# Nanobody changes against an HTH crp-type domain-containing protein

Target, an HTH crp-type domain-containing protein: MQTPQNVAKLIPLKSKEPPQQLKFAPHIGRLAAFLQHHEHLNSHARAEANIIEVRRSDAEIAFHLGISMTALEQCFSELIRQKVIRLRGAFQIEILNSTRLSELARLKP

Starting nanobody, numbered sequentially along the chain: QLQLVESGGGLVQAGGSMRLSCAASRNVGYYSVGWHRQAPGKQRELVAKILDDSTNYADSVKGRFTISRDNTKNTVYLQMNSLKVEDTAVYYCAAVGALSQKAYWGQGTQVTVSS

Structure prediction before any mutation:
């Protein structure tokens, strides 16, 4: 698998190889953007900082994002591995790193 | 389809130890993974569960059983120490997505504790 090192800019982002798990977590930007949107919707409602409520099933989320359930599960697993989010149960997701979430949300689908 | 396969069951004397394994067909970091058991003539009961770093145990097994997860092997373990005859049951692994009501179940593994 070739990286695009032929455009070796001074920007470090070009030089990093995606982790193997990112190659198997397609559309992570879609999930990140979805969570960021819910973060904005909840910004004035909770005293508990950075906890969002998502009252949608994983099947509904996958359908909304146009991805398979397997892809959605892989995306969630990767965000958890990167310590971007933590699952709290009861429809609650804690955002541990909003900056990283925003960076991931900007990835193309 | 998430698939779960339990292993590690068998016959053990009271006071003994045993470790059950639940191997998942893919990463289960998104799931609350738990062990349930069903003794003959009894209802299935939750024994232990793990979600991220949080664990929860039935009162009957606290201090004797430990649930853990190895994400590199997609496997969840139940370490059972100080086993009692009343721990005899079929043990089932189950996974429930954090935002889902659907559970995936394994086929179960028999644990028999003899006096």
């Amino acid at each position: 698998m070739q990286t695009p090192q032929n455009v070796a800019k001074l920007i470090p982002l070009k030089s990093k190889e995606p982790p193997q798990q990112l190659k198997f977590a397609p559309h992570i930007g879609r999930l990140a953007a979805f969570l960021q949107h819910h973060e904005h919707l909840n910004s004035h409602a909770r005293a508990e900082a950075n906890i969002i409520e998502v009252r949608r099933s994983d099947a509904e989320i996958a359908f909304h994002l146009g991805i398979s359930m397997t892809a959605l599960e892989q995306c969630f697993s990767e965000l958890i591995r990167q310590k971007v989010i933590r699952l709290r149960g009861a429809f609650q997701i804690e955002i541990l790193n909003s900056t990283r979430l925003s960076e991931l949300a900007r990835l193309k689908p | 389809q998430l698939q779960l396969v339990e292993s590690g069951g068998g016959l053990v004397q009271a006071g003994g130890s045993m470790r059950l394994s639940c191997a998942a067909s893919r990463n289960v970091g998104y799931y609350s993974v738990g062990w349930h058991r069903q003794a003959p003539g009894k209802q299935r009961e939750l024994v232990a569960k793990i979600l991220d770093d949080s664990t929860n145990y039935a009162d009957s097994v606290k201090g004797r059983f430990t649930i853990s997860r190895d994400n590199t092997k997609n496997t969840v373990y139940l370490q059972m120490n100080s086993l009692k005859v009343e721990d005899t049951a079929v043990y089932y692994c189950a996974a429930v997505g954090a935002l889902s009501q659907k559970a995936y179940w394994g086929q179960g593994t028999q644990v028999t504790v003899s006096s």

All structures and binding outcomes here were predicted by computation, and none was measured.

## CDR1 tyrosines and the end of CDR3

Round 1 made Y31S in CDR1, and the modelled interface deteriorated relative to the starting design. The binder's Tyr31 had lain against Glu73, on a target helix, and hydrogen-bonded to it. The serine variant could not be placed reliably. Serine keeps a hydroxyl, but probably lacked the reach and surface of the ring.

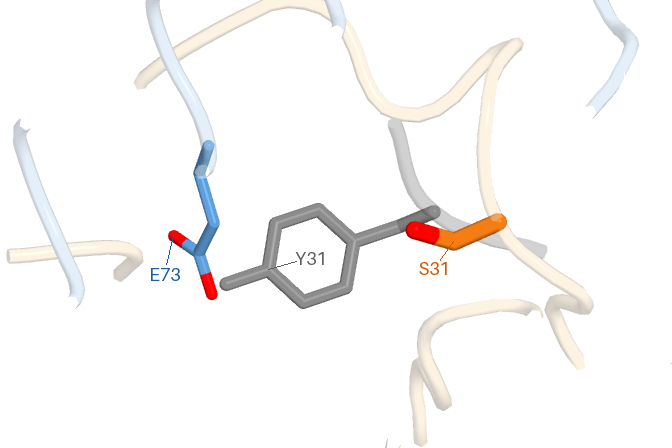
Y31S beside target Glu73, with the old side chain in gray, the new one in orange and the target in blue. Dashes in these pictures mark polar contacts in a single prediction; the text goes by what most predictions agree on, which may be fewer bonds.

In round 2, A103I in CDR3 was predicted to be neutral. Neither alanine nor isoleucine made steady contact with the target. A salt bridge from binder Asp52 to target Arg86 disappeared without evident cost, and the starting design remained the incumbent.

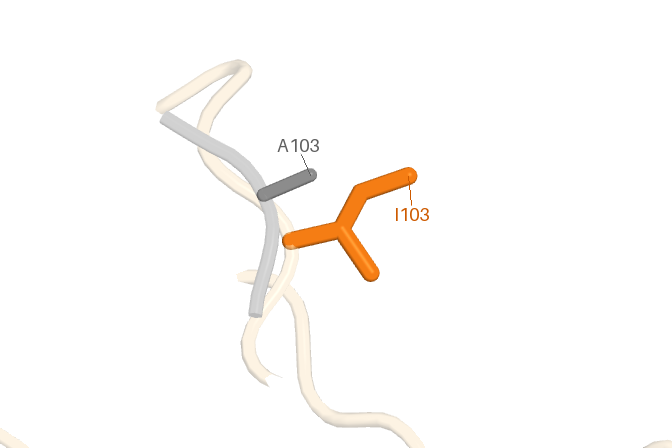
A103I, with no target residue near enough to draw.

Round 3 tried Y30I in CDR1, a predicted loss. Binder Tyr30 had hydrogen-bonded to target Asp58 and rested against that residue, Glu73, Phe76 and Leu87. With isoleucine, the binding arrangement became uncertain. A short, branched side chain with no hydroxyl presumably could not span this patch.

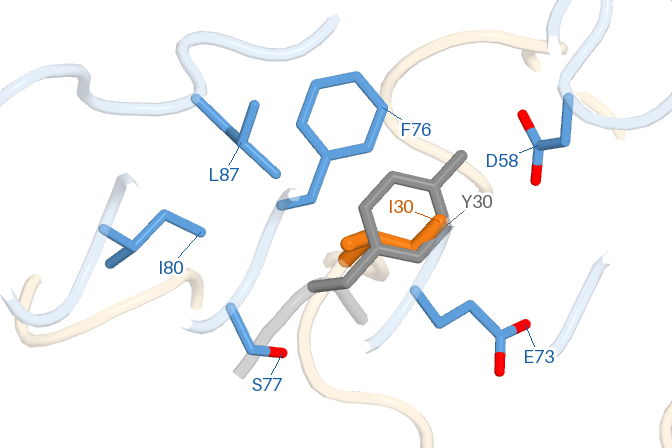
Y30I among target Asp58, Glu73, Phe76 and Leu87.

## CDR3 and CDR2 at the target's strands and Asp58

Round 4 introduced A98F in CDR3, and the modelled interface improved. Alanine had touched only target Leu87, whereas phenylalanine also reached Gly89 and Ile93 in the strands, suggesting that the ring covered surface left open before. Binder Asp52 traded its Arg86 salt bridge for a hydrogen bond to the target's Leu87 backbone. Binder Leu99 shifted from target Phe76 toward Ser57 and Asp58, and binder Ser100 lost its hydrogen bond to Asp58. The A98F design became the incumbent.

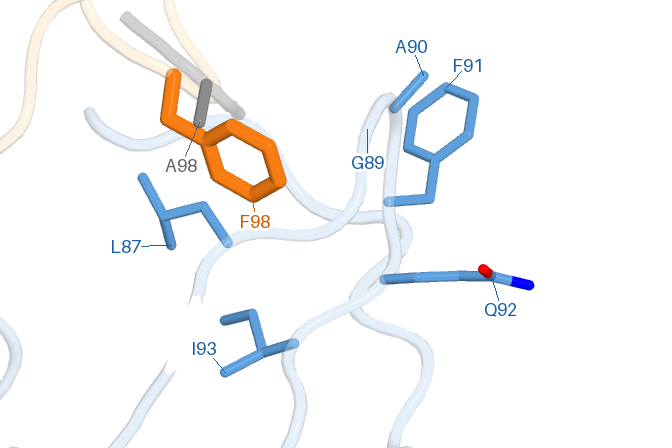
A98F with target Leu87, Gly89, Phe91 and Ile93.

L99S, the CDR3 change in round 5, was predicted to be harmful. Binder Leu99 had nestled against target Ser57 and Asp58, with a main-chain hydrogen bond to the Asp58 backbone. Serine could in principle keep that bond, yet the variant found no dependable placement, so leucine's nonpolar bulk may have helped seat the loop.

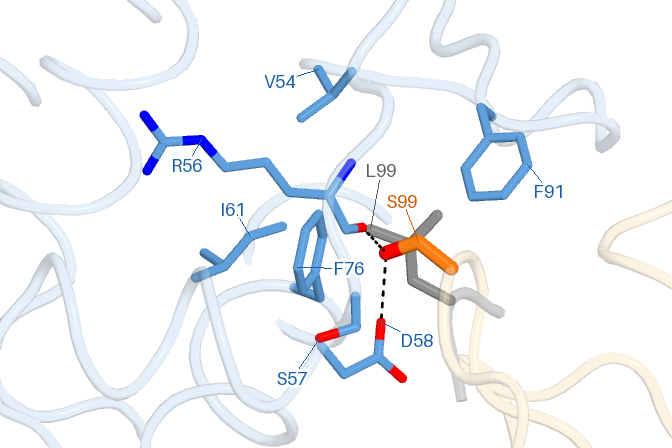
L99S near target Ser57, Asp58, Phe76 and Phe91.

Round 6 made D52L in CDR2, which was predicted to be severely damaging. Binder Asp52 had sat against target Arg86 and accepted a hydrogen bond from the Leu87 backbone. The variant's position on the target was unresolved. Leucine is similar in size but has neither a side-chain acceptor nor a negative charge to complement arginine, which probably explained the loss.

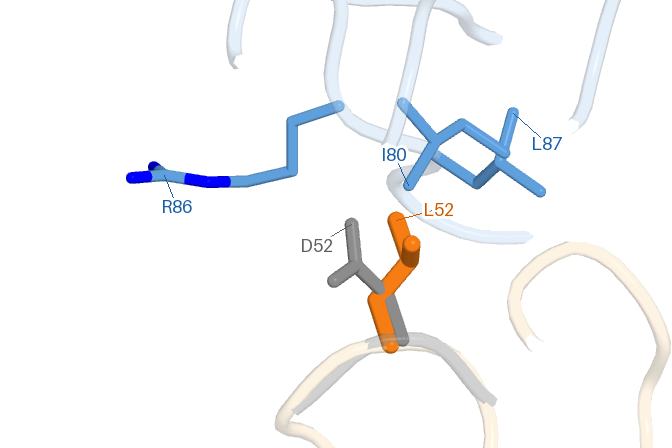
D52L laid onto the earlier design's pose, beside target Ile80, Arg86 and Leu87.

With F98Y in round 7, the modelled interface deteriorated. Tyrosine kept the contact with target Leu87, exchanged Gly89 and Ile93 for Arg88 and Phe91, and hydrogen-bonded to the backbones of Arg88, Phe91 and Gln92. Binder Leu99 regained target Phe76, but binder Tyr30 no longer pressed against Asp58, and binder Asp52 lost its bond to Leu87. The new hydrogen bonds apparently did not repay the cost of burying a hydroxyl and disturbing the fit, and Phe98 stayed.

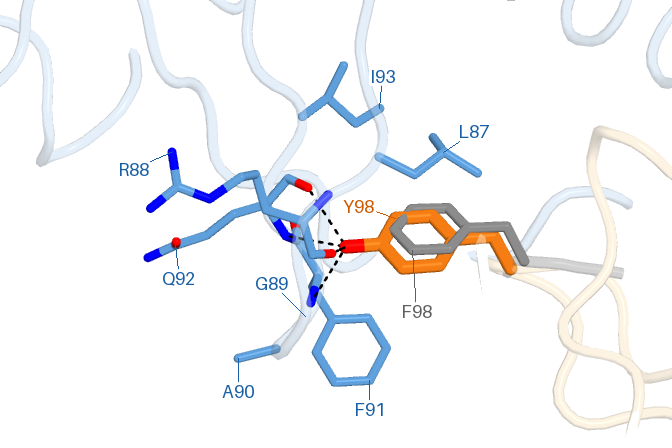
F98Y among target Leu87, Arg88, Phe91, Gln92 and Ile93.

## Positions across the three binder loops

Round 8 combined CDR1 and CDR3 changes as R26K/L99R, for a large predicted loss. Binder Arg26 had formed a salt bridge with target Glu73, while binder Leu99 had lain against Ser57 and Asp58. No reliable complex emerged. Lysine preserves charge, whereas arginine at 99 brings a long, charged chain into a partly nonpolar site. That made L99R the likelier cause, although neither change was tested alone.

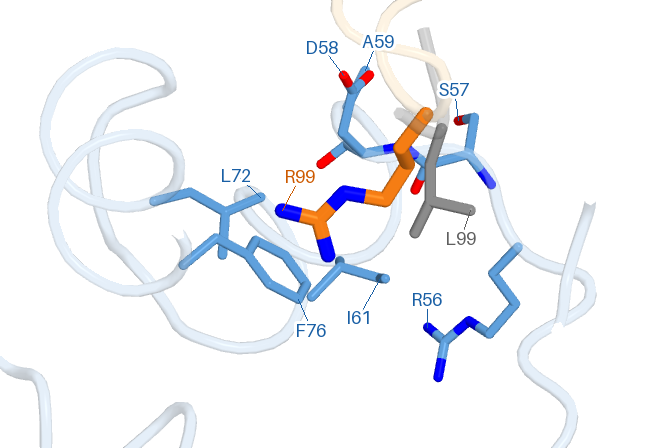
L99R laid onto the earlier design's pose, near target Arg56, Ser57, Asp58 and Phe76.

F98A/Q101R, both in CDR3, was predicted to be strongly deleterious in round 9. The pair removed the ring that had covered target Leu87, Gly89 and Ile93, and added a charge where binder Gln101 had no steady contact. The variant's placement was uncertain. Losing the ring plausibly contributed, but the arginine's share could not be separated out.

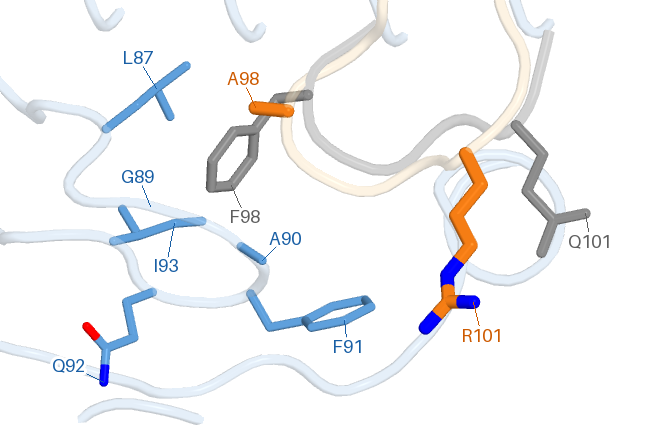
F98A/Q101R with target Leu87, Gly89, Phe91 and Ile93.

Round 10 made S100G in CDR3, and the modelled interface deteriorated sharply. Binder Ser100 had only grazed target Asp58, so contacts did not explain why the variant could no longer be placed with confidence. Glycine gives a backbone more freedom and may have loosened the loop that presents Phe98 and Leu99.

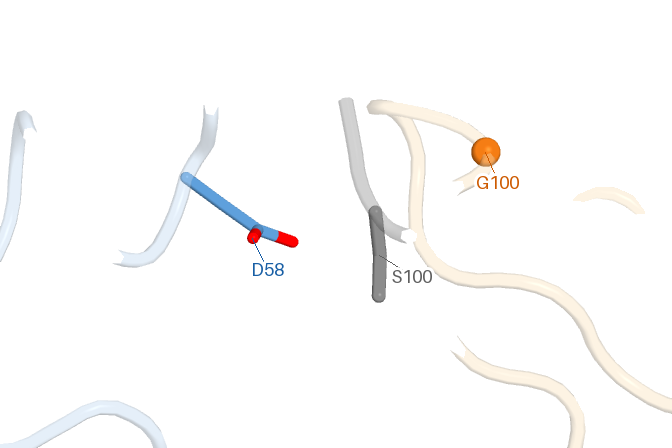
S100G laid onto the earlier design's pose, next to target Asp58.

In round 11, Y30N/F98Y was predicted to be very harmful. Binder Tyr30 had touched target Asp58, Glu73 and Phe76, hydrogen-bonding to Asp58 and, through its backbone, to Ser77. Binder Phe98 had covered the strands. The variant had no well-defined binding mode. Since F98Y alone had cost less, shrinking the ring at 30 to a small amide probably added damage.

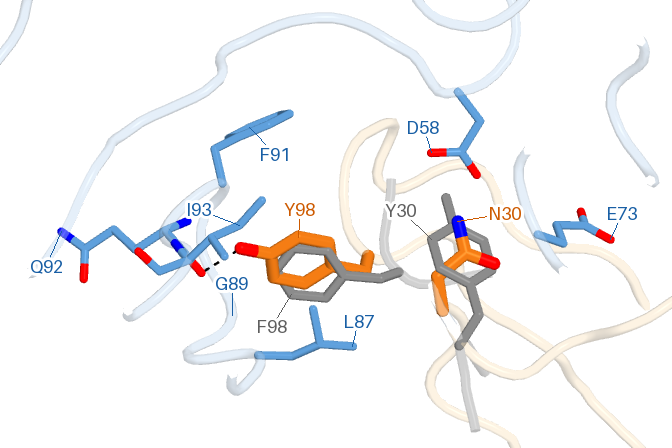
Y30N/F98Y with target Asp58, Glu73, Leu87 and Ile93.

Round 12 tested L51D in CDR2 and gave a large predicted loss. Binder Leu51 had made a hydrophobic contact with target Leu87, and the aspartate variant could not be positioned reliably. A carboxylate is costly to strip of water, and a leucine side chain opposite would likely offer little in return.

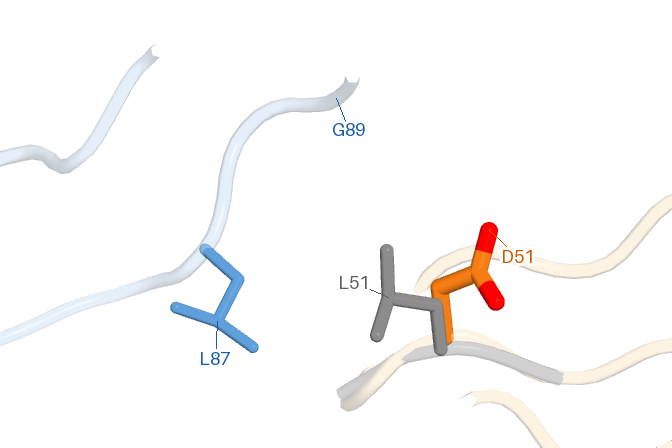
L51D laid onto the earlier design's pose, beside target Leu87 and Gly89.

The CDR3 pair F98Y/S100N was predicted to be damaging in round 13. In the incumbent, Phe98 had rested on the target's strands and Ser100 had just brushed target Asp58. The new contacts were too uncertain to read. Tyrosine alone had already been unfavorable, so the result said little about asparagine. The incumbent still carried only A98F.

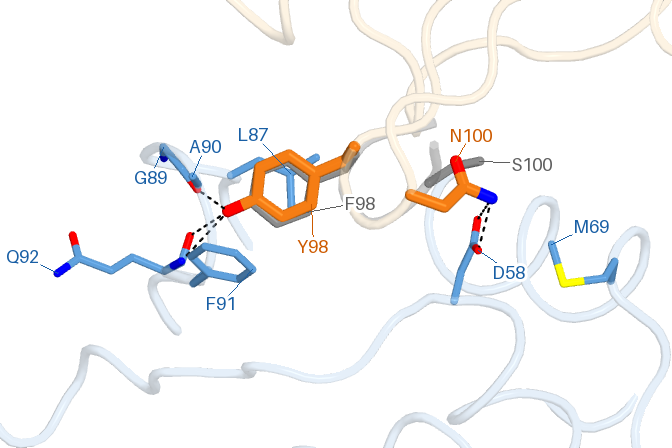
F98Y/S100N near target Asp58, Leu87, Gly89 and Phe91.

## CDR1 along the Ser77 helix, with CDR2 and CDR3 positions

Round 14 introduced G29L in CDR1, which was predicted to be highly advantageous. Binder Gly29 had made only glancing contact with target Ser77, Ile80 and Leu87. Leucine settled against Ser77 and Ile80, about a turn apart on the helix. It probably filled a gap with nonpolar surface, and may also have stiffened the loop. The incumbent now carried G29L/A98F.

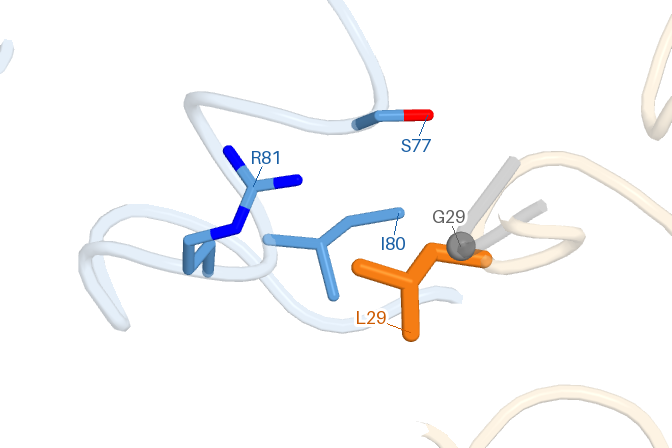
G29L beside target Ser77, Ile80 and Arg81.

In round 15, L99T brought a large predicted loss. Binder Leu99 had by then been in contact with target Ser57, Asp58, Phe76 and Phe91. Threonine kept Ser57 and Phe91 and hydrogen-bonded to the Asp58 backbone, but gave up the bond between main chains and the close fit against Asp58 and Phe76. A new contact from binder Leu29 to target Arg81 did not compensate. As with serine, a small polar residue seemed unable to fill the site.

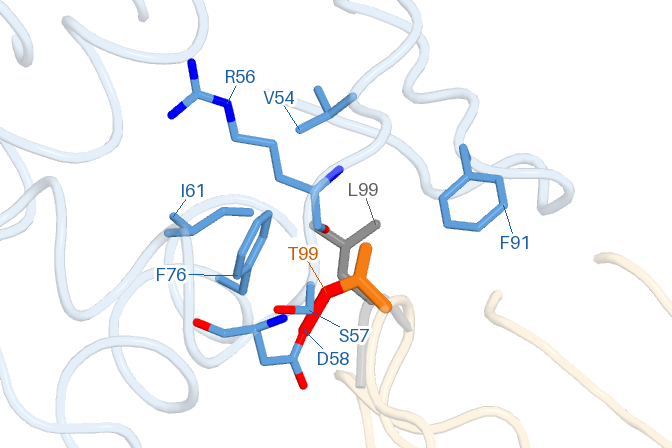
L99T among target Ser57, Asp58, Phe76 and Phe91.

Round 16 paired CDR1 and CDR3 changes as V28I/V96K, and the modelled interface improved. Neither position touched the target steadily before or after, so contacts did not account for the gain. An effect on loop shape was possible, but neither change could be credited individually. Both were carried into the incumbent.

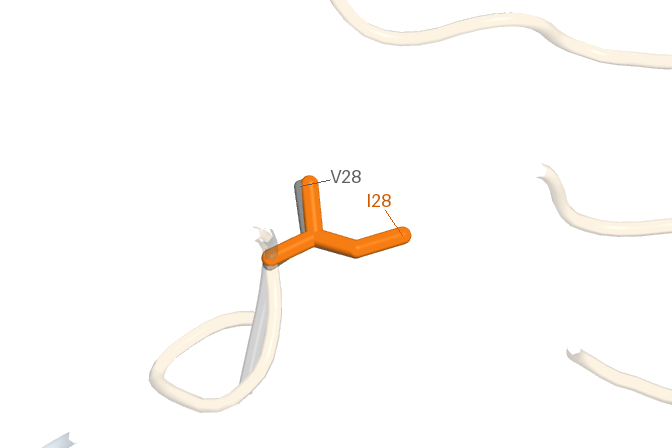
V28I, with no target residue close enough to be shown.

N27Y, in CDR1, was predicted to be strongly deleterious in round 17. Binder Asn27 had only skimmed target Ser77, and tyrosine made fuller contact with it. Meanwhile, binder Leu99 gained target Phe76 and lost Ser57. These small shifts did not explain the size of the loss, though a bulky ring may have sat awkwardly beside the helix. Asn27 was retained.

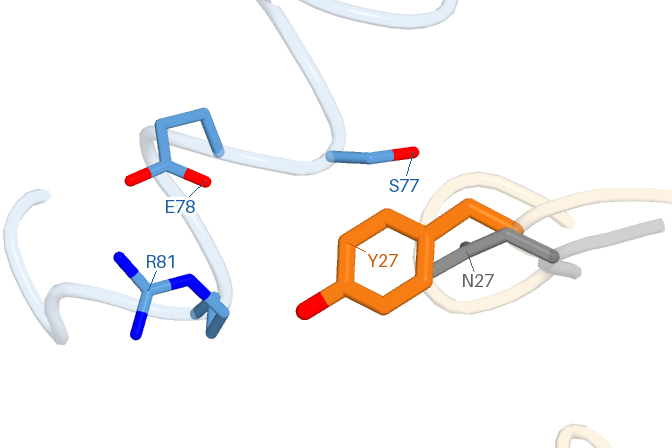
N27Y next to target Ser77, Glu78 and Arg81.

Round 18 made L51R/F98V, which was predicted to be harmful. Arginine replaced binder Leu51's hydrophobic contact with target Leu87 by hydrogen bonds to the Leu87 and Arg88 backbones. Valine kept target Leu87 and Gly89 but fell short of Phe91, Gln92 and Ile93, which the incumbent's ring had reached. Binder Tyr30 picked up Leu87, and binder Leu99 lost Ser57. Reduced nonpolar coverage was a plausible cause, and either change could have contributed.

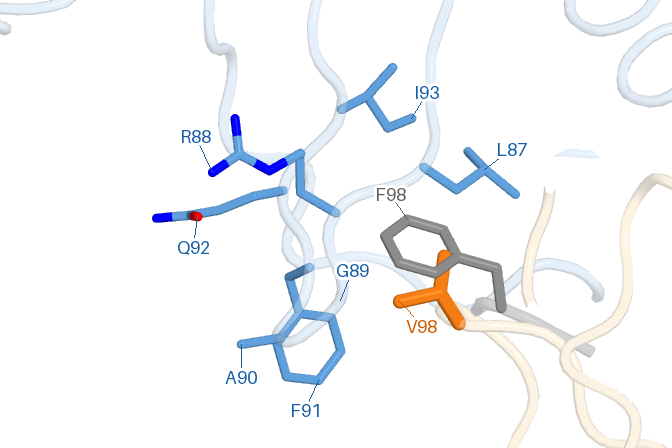
F98V with target Leu87, Gly89, Phe91, Gln92 and Ile93.

In round 19, the lone reversion F98A was a predicted loss. Alanine retained target Leu87 but gave up Gly89, Phe91, Gln92 and Ile93, while binder Leu99 again exchanged target Ser57 for Phe76. This mirrored round 4 and suggested that the ring still mattered after the other accepted changes. The incumbent stood.

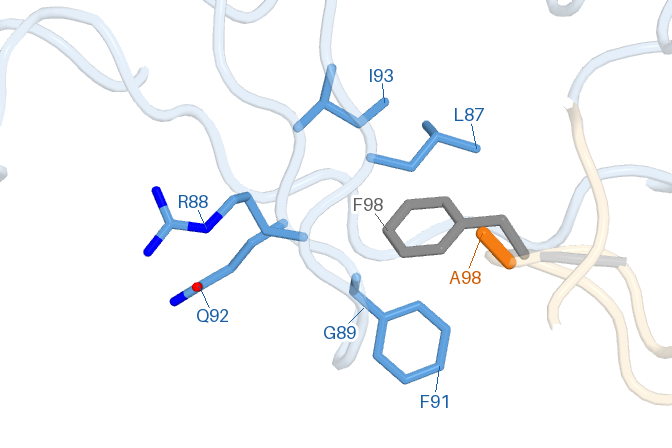
F98A near target Leu87, Gly89, Phe91, Gln92 and Ile93.

## The whole interface

The best design was the incumbent from round 16, V28I/G29L/V96K/A98F. It was a large predicted gain over the start, and its interface was modelled with confidence.

Final nanobody: QLQLVESGGGLVQAGGSMRLSCAASRNILYYSVGWHRQAPGKQRELVAKILDDSTNYADSVKGRFTISRDNTKNTVYLQMNSLKVEDTAVYYCAAKGFLSQKAYWGQGTQVTVSS

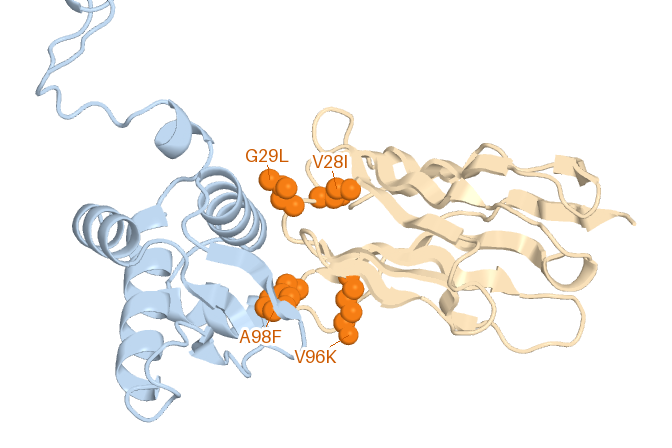
The final complex, with the target in pale blue, the binder in pale orange and side chains that differ from the start as orange spheres.

The predictions favor a binder that covers both the target's helical face and the adjoining strands. On the helical side, they favor leucine at binder position 29 against target Ser77 and Ile80. They also favor tyrosines at 30 and 31, which combine ring contact with hydrogen bonds to target Asp58 and Glu73, respectively. Binder Arg26 adds a salt bridge to Glu73, though its importance was never isolated.

On the strands, the preferred binder residues are phenylalanine at 98, reaching from target Leu87 to Ile93, a nonpolar leucine at 51 against Leu87, and aspartate at 52 beside Arg86. Leucine at 99 suits the site formed by target Val54, Ser57, Asp58 and Phe91, where its backbone pairs with that of Asp58. Binder Asn27, Ser100 and the Ile28/Lys96 pair are favored despite little or no direct contact.

The predictions argue against shrinking the binder's aromatic residues at 30, 31 or 98, adding a hydroxyl at 98, or putting polar or charged side chains at 51 or 99. They also disfavor leucine at 52, glycine at 100 and a bulky ring at 27. Wherever new hydrogen bonds came at the expense of an existing nonpolar fit, the modelled interface deteriorated.